A phenylalanine in a loop near the end of the target chain is the landmark of this site, with a methionine, a tryptophan and several acidic residues for company. The target is an aldehyde-activating protein from Halomonas, possibly a single domain of it, and the binder is a 64-residue minibinder. All structures and effects here are computed rather than measured, and each outcome reflects how a model rates the predicted interface.

The target sequence: MSNGPYMRGECQCGAVALLVTGSALAGDEKSGLIWWRQQDLQLAQGELLERDLGDRTIASCAECGQQVWMIFPGRDDIETPLALWPFD

The starting binder: DDDIEVRVKVLKNGNHLFYFRDKKTGRFWHQIKPPQSEEEIERIIEEKLEEIRRYGFEGFPLLQ

Predicted complex (target, then binder):
Amino acid sequence: MSNGPYMRGECQCGAVALLVTGSALAGDEKSGLIWWRQQDLQLAQGELLERDLGDRTIASCAECGQQVWMIFPGRDDIETPLALWPFD
Amino acid sequence: DDDIEVRVKVLKNGNHLFYFRDKKTGRFWHQIKPPQSEEEIERIIEEKLEEIRRYGFEGFPLLQ
């Protein structure tokens, strides 16, 4: 686990949990998305189903099906739904 | 500041989430810190708002 302060995000059903440290790279309330450095985000709990679409990989909660991240080849960031995180 | 929404939330693990949002664009910036005193919270907010006033809101979103 990182030695810095962290924040926990969960899918809607709670089976998948992610941890993140540091500040996000970008966020946008209109699109409902937030981007992190890949090195700052980790899976802490739960099972993912991953789909490789060639130009991106999508991970979803194996229990409820909510998408929890998207990764694009050649990029160092990771896109997550804003709704996973306790910003409100 | 009239254009920036500021929130401070105590997370379940005890850390403090500082959240700044540009009301006009919806862009936001945040920082997670270990527990802070009330005086430190005020200082952190004031310093960030001054940074925004002086340099503009730089945080989010990144161009894609």

The binder presents three strands and a helix to the target, with its L17, Y19, F28 and H30 gathered around that phenylalanine, F87. Each candidate mutates the running best, initially this starting binder.

What does L to I at position 17 do? Predicted affinity falls. On the binder's second strand, L17 rests against the target's M7 and F87. Isoleucine branches closer to the backbone and may fit less well, though the modelled complex is too uncertain to show how.

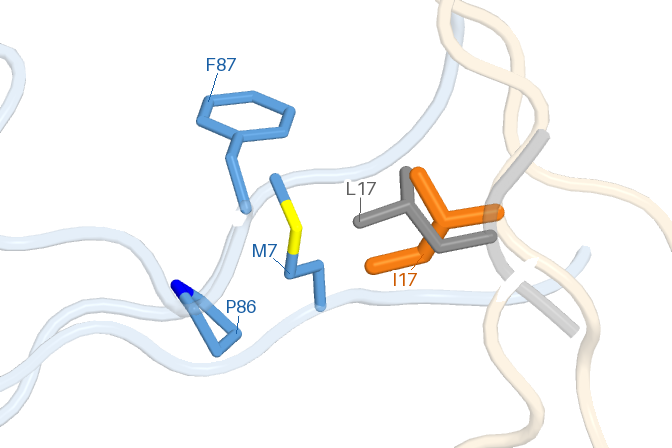
L to I at position 17, with the old side chain gray, the new one orange, and target residues M7, P86 and F87 blue. Throughout, dashed lines are the polar contacts of just the one model drawn; some don't hold up in repeat predictions, and the text doesn't count them.

How about Y to M at position 19, together with P to I at position 61? Predicted affinity rises sharply, and both mutations enter the running best. On the second strand, methionine gives up tyrosine's hydrogen bond to target E29 but stays against target F87, where its flexibility may help. Helical position 61 only grazes the target before and after. Elsewhere, binder W29 meets target S23, and binder H30 bonds to the backbone of target G22. Neither mutation can be credited alone.

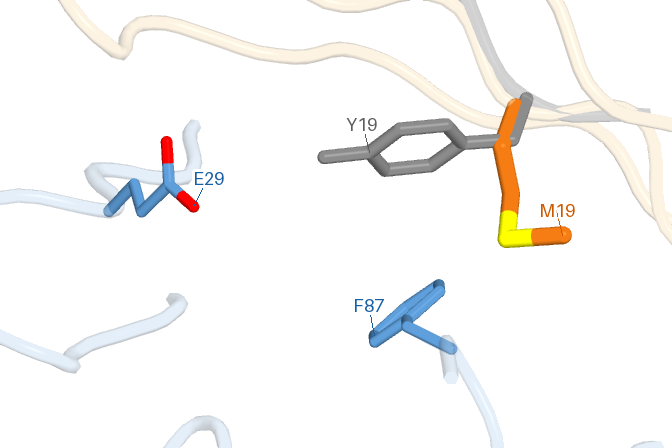
Y to M at position 19, beside target E29 and F87.

What follows from K to L at position 33? Predicted affinity drops. Either side chain at this third-strand position just brushes target P5, so the contacts leave the loss unexplained.

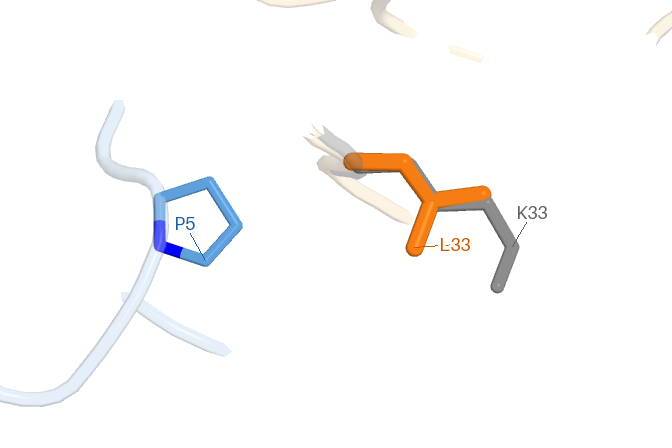
K to L at position 33, near target P5.

And R to I at position 7? The fall in predicted affinity is steep. From the first strand, R7 hydrogen-bonds to the backbone of target F87 and lies against target D88. Isoleucine has neither the reach nor a side-chain donor, a plausible cause, although this candidate cannot be placed reliably.

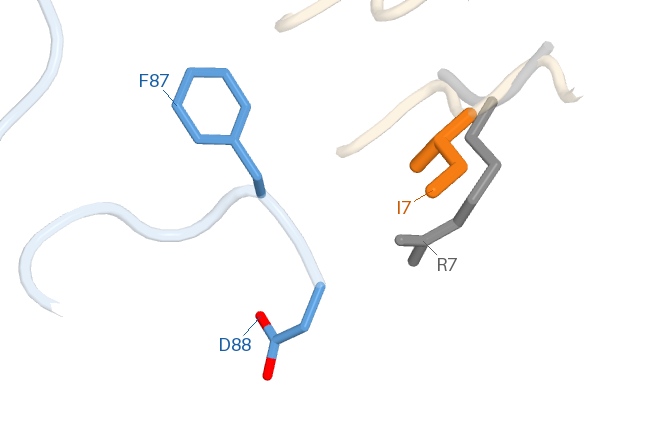
R to I at position 7, with target F87 and D88.

Does Q to E at position 31 make a difference? Predicted affinity rises, and the mutation is carried forward. Both versions of this third-strand residue only skim target S23. Binder L17 gains contact with target P86 while binder F28 loses target G27, but neither shift clearly explains the benefit of the added charge.

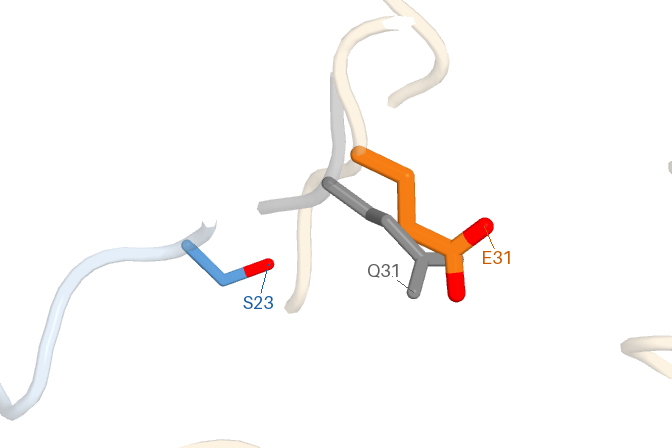
Q to E at position 31, next to target S23.

What happens with R to M at position 21? Predicted affinity falls sharply. Second-strand R21 forms a salt bridge with target E29, and methionine can touch that glutamate but cannot pair with its charge. Binder R7 and K9 also lose their polar links to target D88, so the cost probably involves both acidic residues.

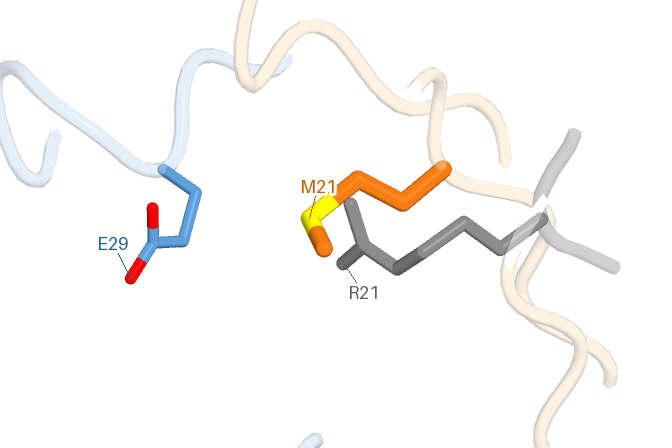
R to M at position 21, with target E29.

How does W to K at position 29 fare? It lowers predicted affinity. The third-strand tryptophan leans on target S23, whereas lysine finds no lasting partner. A broad ring seems to cover this stretch better than a flexible, charged chain.

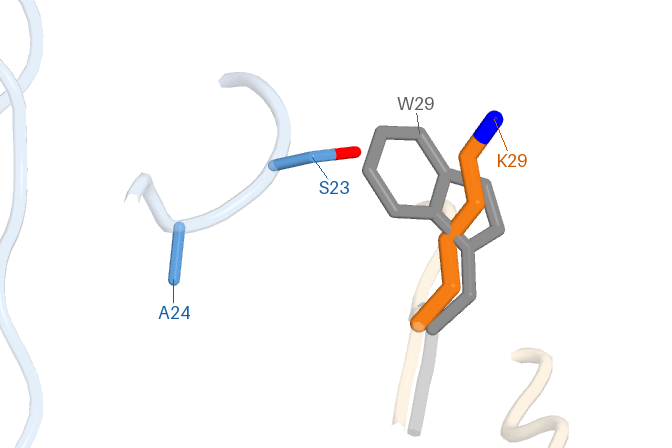
W to K at position 29, alongside target S23 and A24.

What about F to I at position 60? Predicted affinity declines. From the binder's helix, F60 lies across target A24, L25, A26 and G27. Isoleucine holds no consistent contact there, perhaps because it is too short to span the gap.

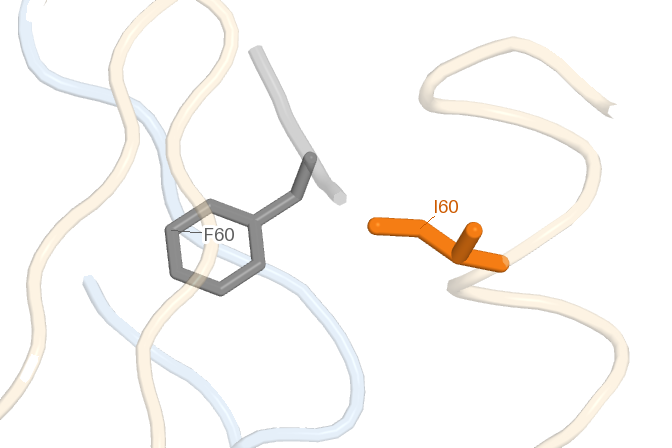
F to I at position 60, with the old binder overlaid on the new pose and no target residue close enough to draw.

What comes of pairing K to M at position 33 with L to K at position 63? Together they reduce predicted affinity. Position 33 stays at the fringe of target P5, while helical position 63 loses its faint touch on target E29 and K30. Such marginal contacts do not reveal which mutation is responsible.

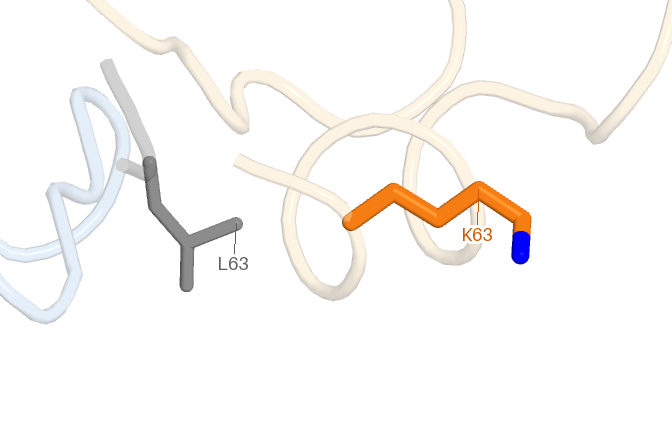
L to K at position 63, with the old binder superimposed on the new pose.

And N to D at position 13, combined with L to R at position 62? Predicted affinity drops steeply. The binder's loop residue N13 hydrogen-bonds to the backbone of target Y6, a bond that aspartate does not keep. Binder N15 loses its bond to that backbone too. In the helix, L62 lies against target G27 and E29, while arginine settles on nothing. This candidate alone cannot apportion the loss.

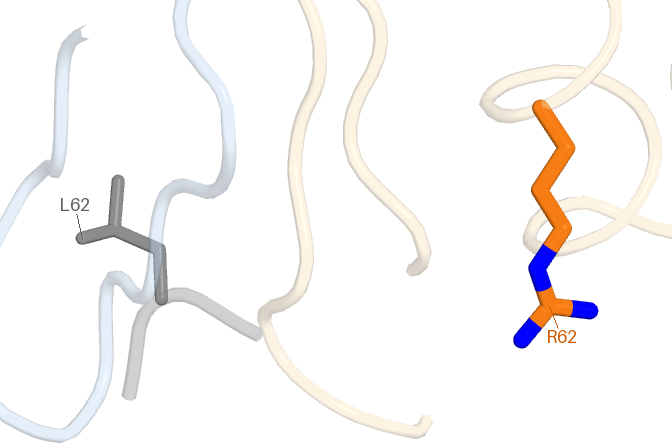
L to R at position 62, with the old binder laid over the new pose.

What does K to E at position 33 bring? Predicted affinity goes down. Glutamate, like lysine, hardly reaches target P5, and new hydrogen bonds elsewhere do not translate into a gain. Since leucine also fares worse here, lysine may contribute something that direct contacts do not show.

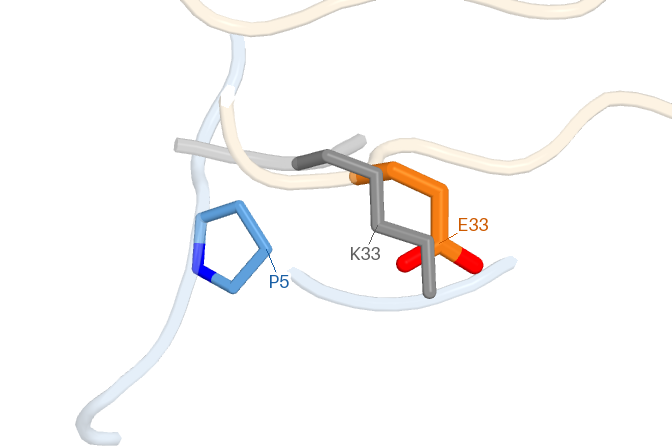
K to E at position 33, near target P5.

How does the design respond to P to L at position 34? There is a large fall in predicted affinity. This loop proline sits against target P5, and its rigid ring may also set the loop's shape. With leucine, the binding arrangement is too uncertain to interpret.

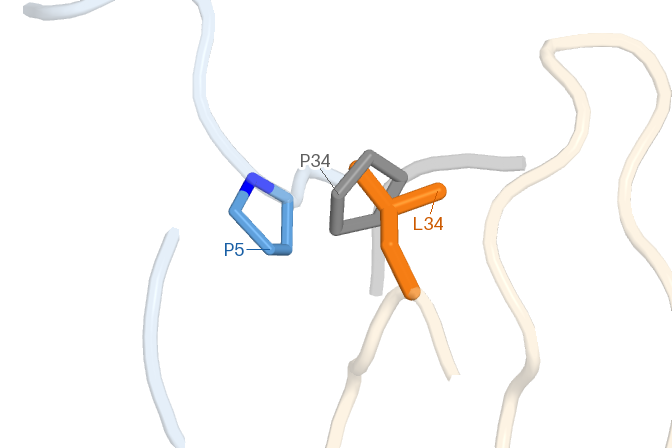
P to L at position 34, with target P5.

What about L to Q at position 63? Predicted affinity falls. Leucine's glancing contact with target E29 and K30 disappears, as it does with lysine. A nonpolar residue may help seat the helix, but so little contact is thin evidence.

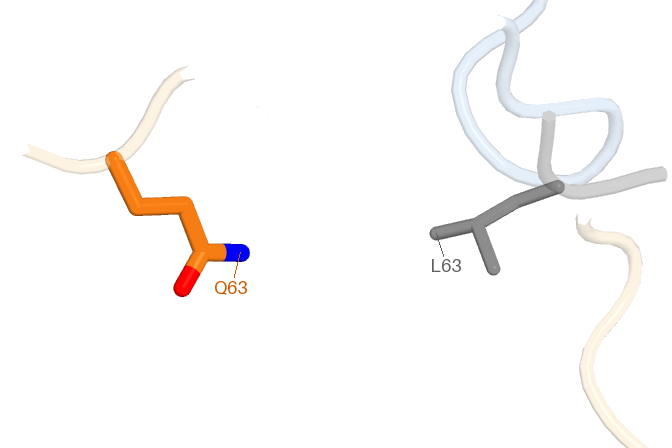
L to Q at position 63, with the old binder aligned to the new pose.

How does L to I at position 17 do in the current running best? This time predicted affinity falls sharply. Leucine now touches target P86 as well as M7 and F87, and isoleucine again yields no dependable placement. The repeated loss suggests that shape matters here beyond hydrophobicity.

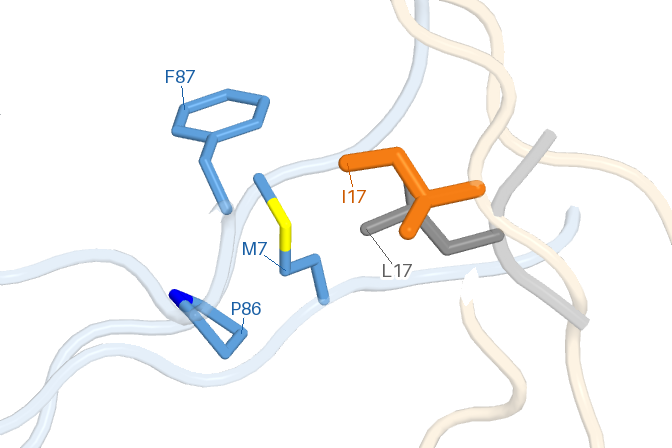
L to I at position 17, among target M7, P86 and F87.

What does L to R at position 62 do alone? Predicted affinity is essentially unchanged, and the running best keeps leucine. Arginine gives up target G27 but stays against target E29 and adds a salt bridge to it, apparently an even trade. That points to N to D at position 13, alone or in combination, as the source of the earlier pair's loss.

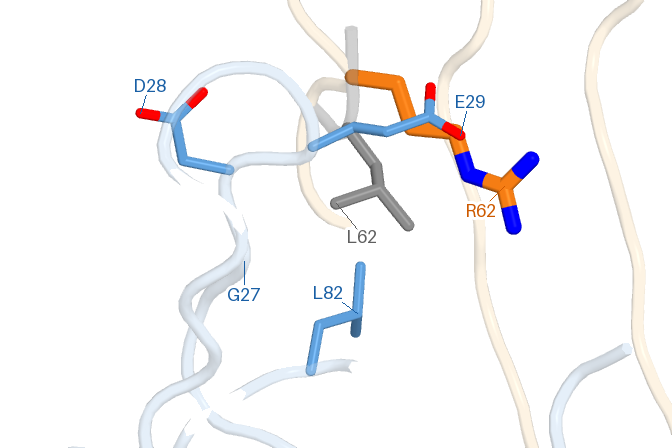
L to R at position 62, with target G27, D28, E29 and L82.

And N to F at position 15? Predicted affinity decreases. Second-strand N15 touches target P5 and hydrogen-bonds to the backbone of target Y6. Phenylalanine contacts both residues but cannot make that bond, and its extra surface seems a poor substitute.

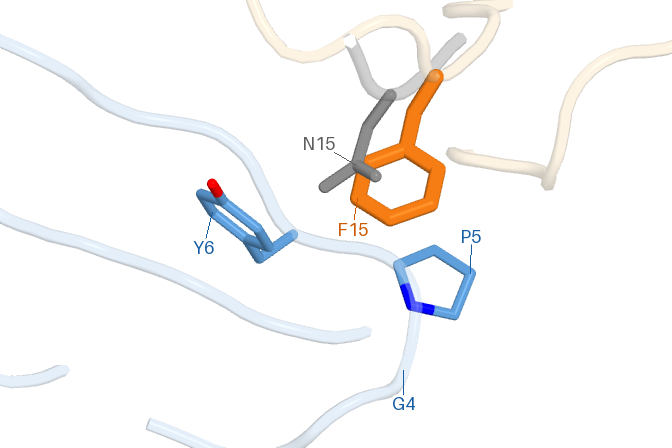
N to F at position 15, beside target G4, P5 and Y6.

What happens when F to L at position 28 joins I to V at position 32? Predicted affinity takes a large step down. Both third-strand side chains shrink: position 28 almost lets go of target F87, and position 32 keeps target P5 and M7 but loses Y6. Looser packing is a likely cause, though each mutation's share is unknown.

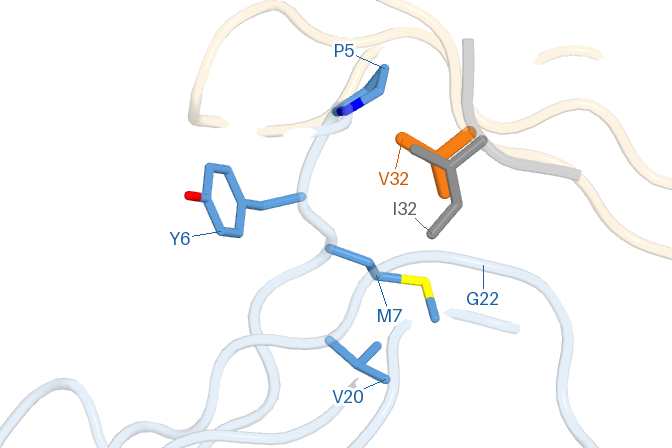
I to V at position 32, with target P5, Y6, M7, V20 and G22.

How about M to F at position 19? It cuts predicted affinity sharply. Both residues contact target F87, but with phenylalanine, binder L17 loses target P86. Alongside the earlier gain when tyrosine is replaced, this suggests that a flexible chain suits the spot better than an aromatic ring.

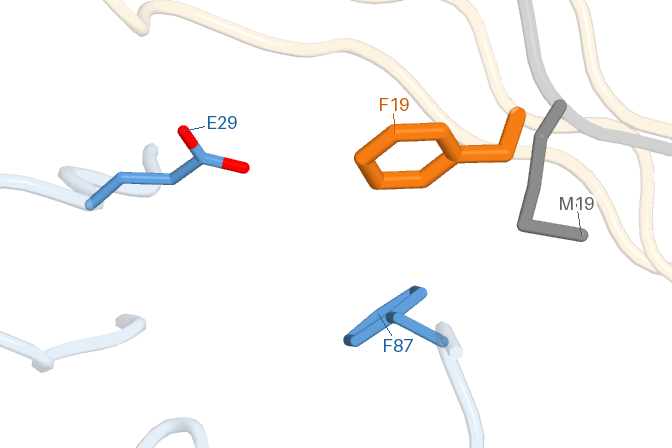
M to F at position 19, near target E29 and F87.

What does H to V at position 30 do? Predicted affinity rises sharply, making this the running best. Third-strand histidine hydrogen-bonds to target G22, S23 and A24 and rests against target W36 and F87. Valine keeps those aromatic neighbors and pairs backbone to backbone with target A24. Binder G26 and F28 gain similar bonds to target E29 and G27, respectively. Valine favors strand geometry, so it may help the chains zip together, outweighing lost links to target P86 and D88.

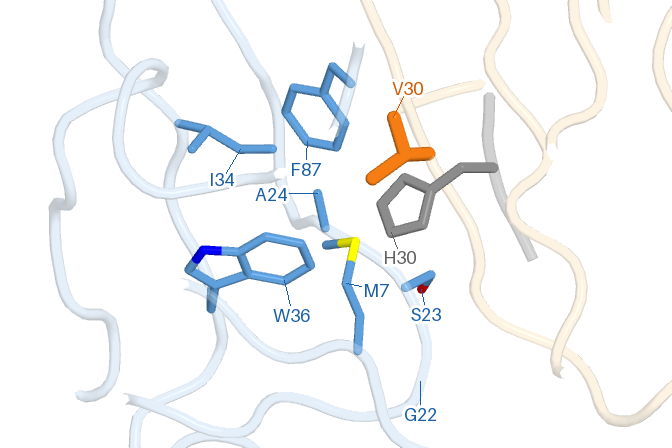
H to V at position 30, with target residues including G22, S23, A24, W36 and F87.

This candidate is the best overall, with predicted affinity far above the start. It carries Y to M at position 19, H to V at position 30, Q to E at position 31 and P to I at position 61.

The final binder: DDDIEVRVKVLKNGNHLFMFRDKKTGRFWVEIKPPQSEEEIERIIEEKLEEIRRYGFEGFILLQ

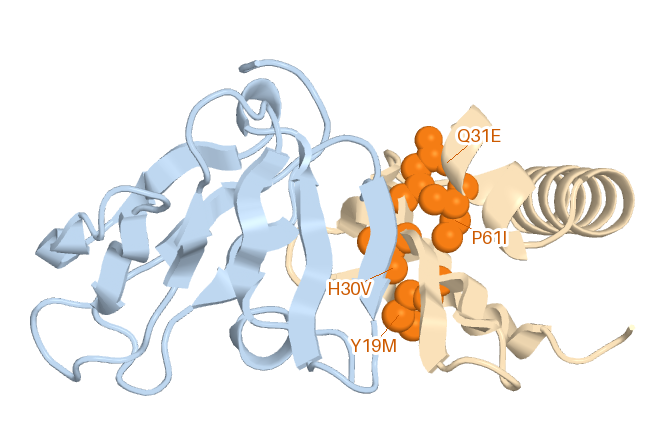
The final complex, with the target pale blue, the binder pale orange and side chains that differ from the start as orange spheres.

The predictions favor a binder whose third strand pairs with the target's backbone, with binder positions 26, 28, 30 and 32 bonding to target E29, G27, A24 and G22. Against the target's nonpolar M7, W36 and F87 patch, they favor particular shapes: leucine at 17, flexible methionine at 19 and compact valine at 30. Binder F28, W29, I32 and P34 extend the packing.

Around that core, the favored binder residues are polar: asparagines at 13 and 15 for the backbone of target Y6, and arginine at 21 for the charge of target E29. Binder E31, K33 and L63 are preferred for reasons the contacts leave unclear. Binder R7 and F60 outperform isoleucine where tested, though neither features in the final interface, while position 62 accepts leucine or arginine. The mutations to avoid, by these predictions, are isoleucine at 17, an aromatic ring at 19, lysine at 29, leucine at 34, shrinking 28 and 32 together, and nonpolar replacements for the polar contacts at 7, 15 and 21.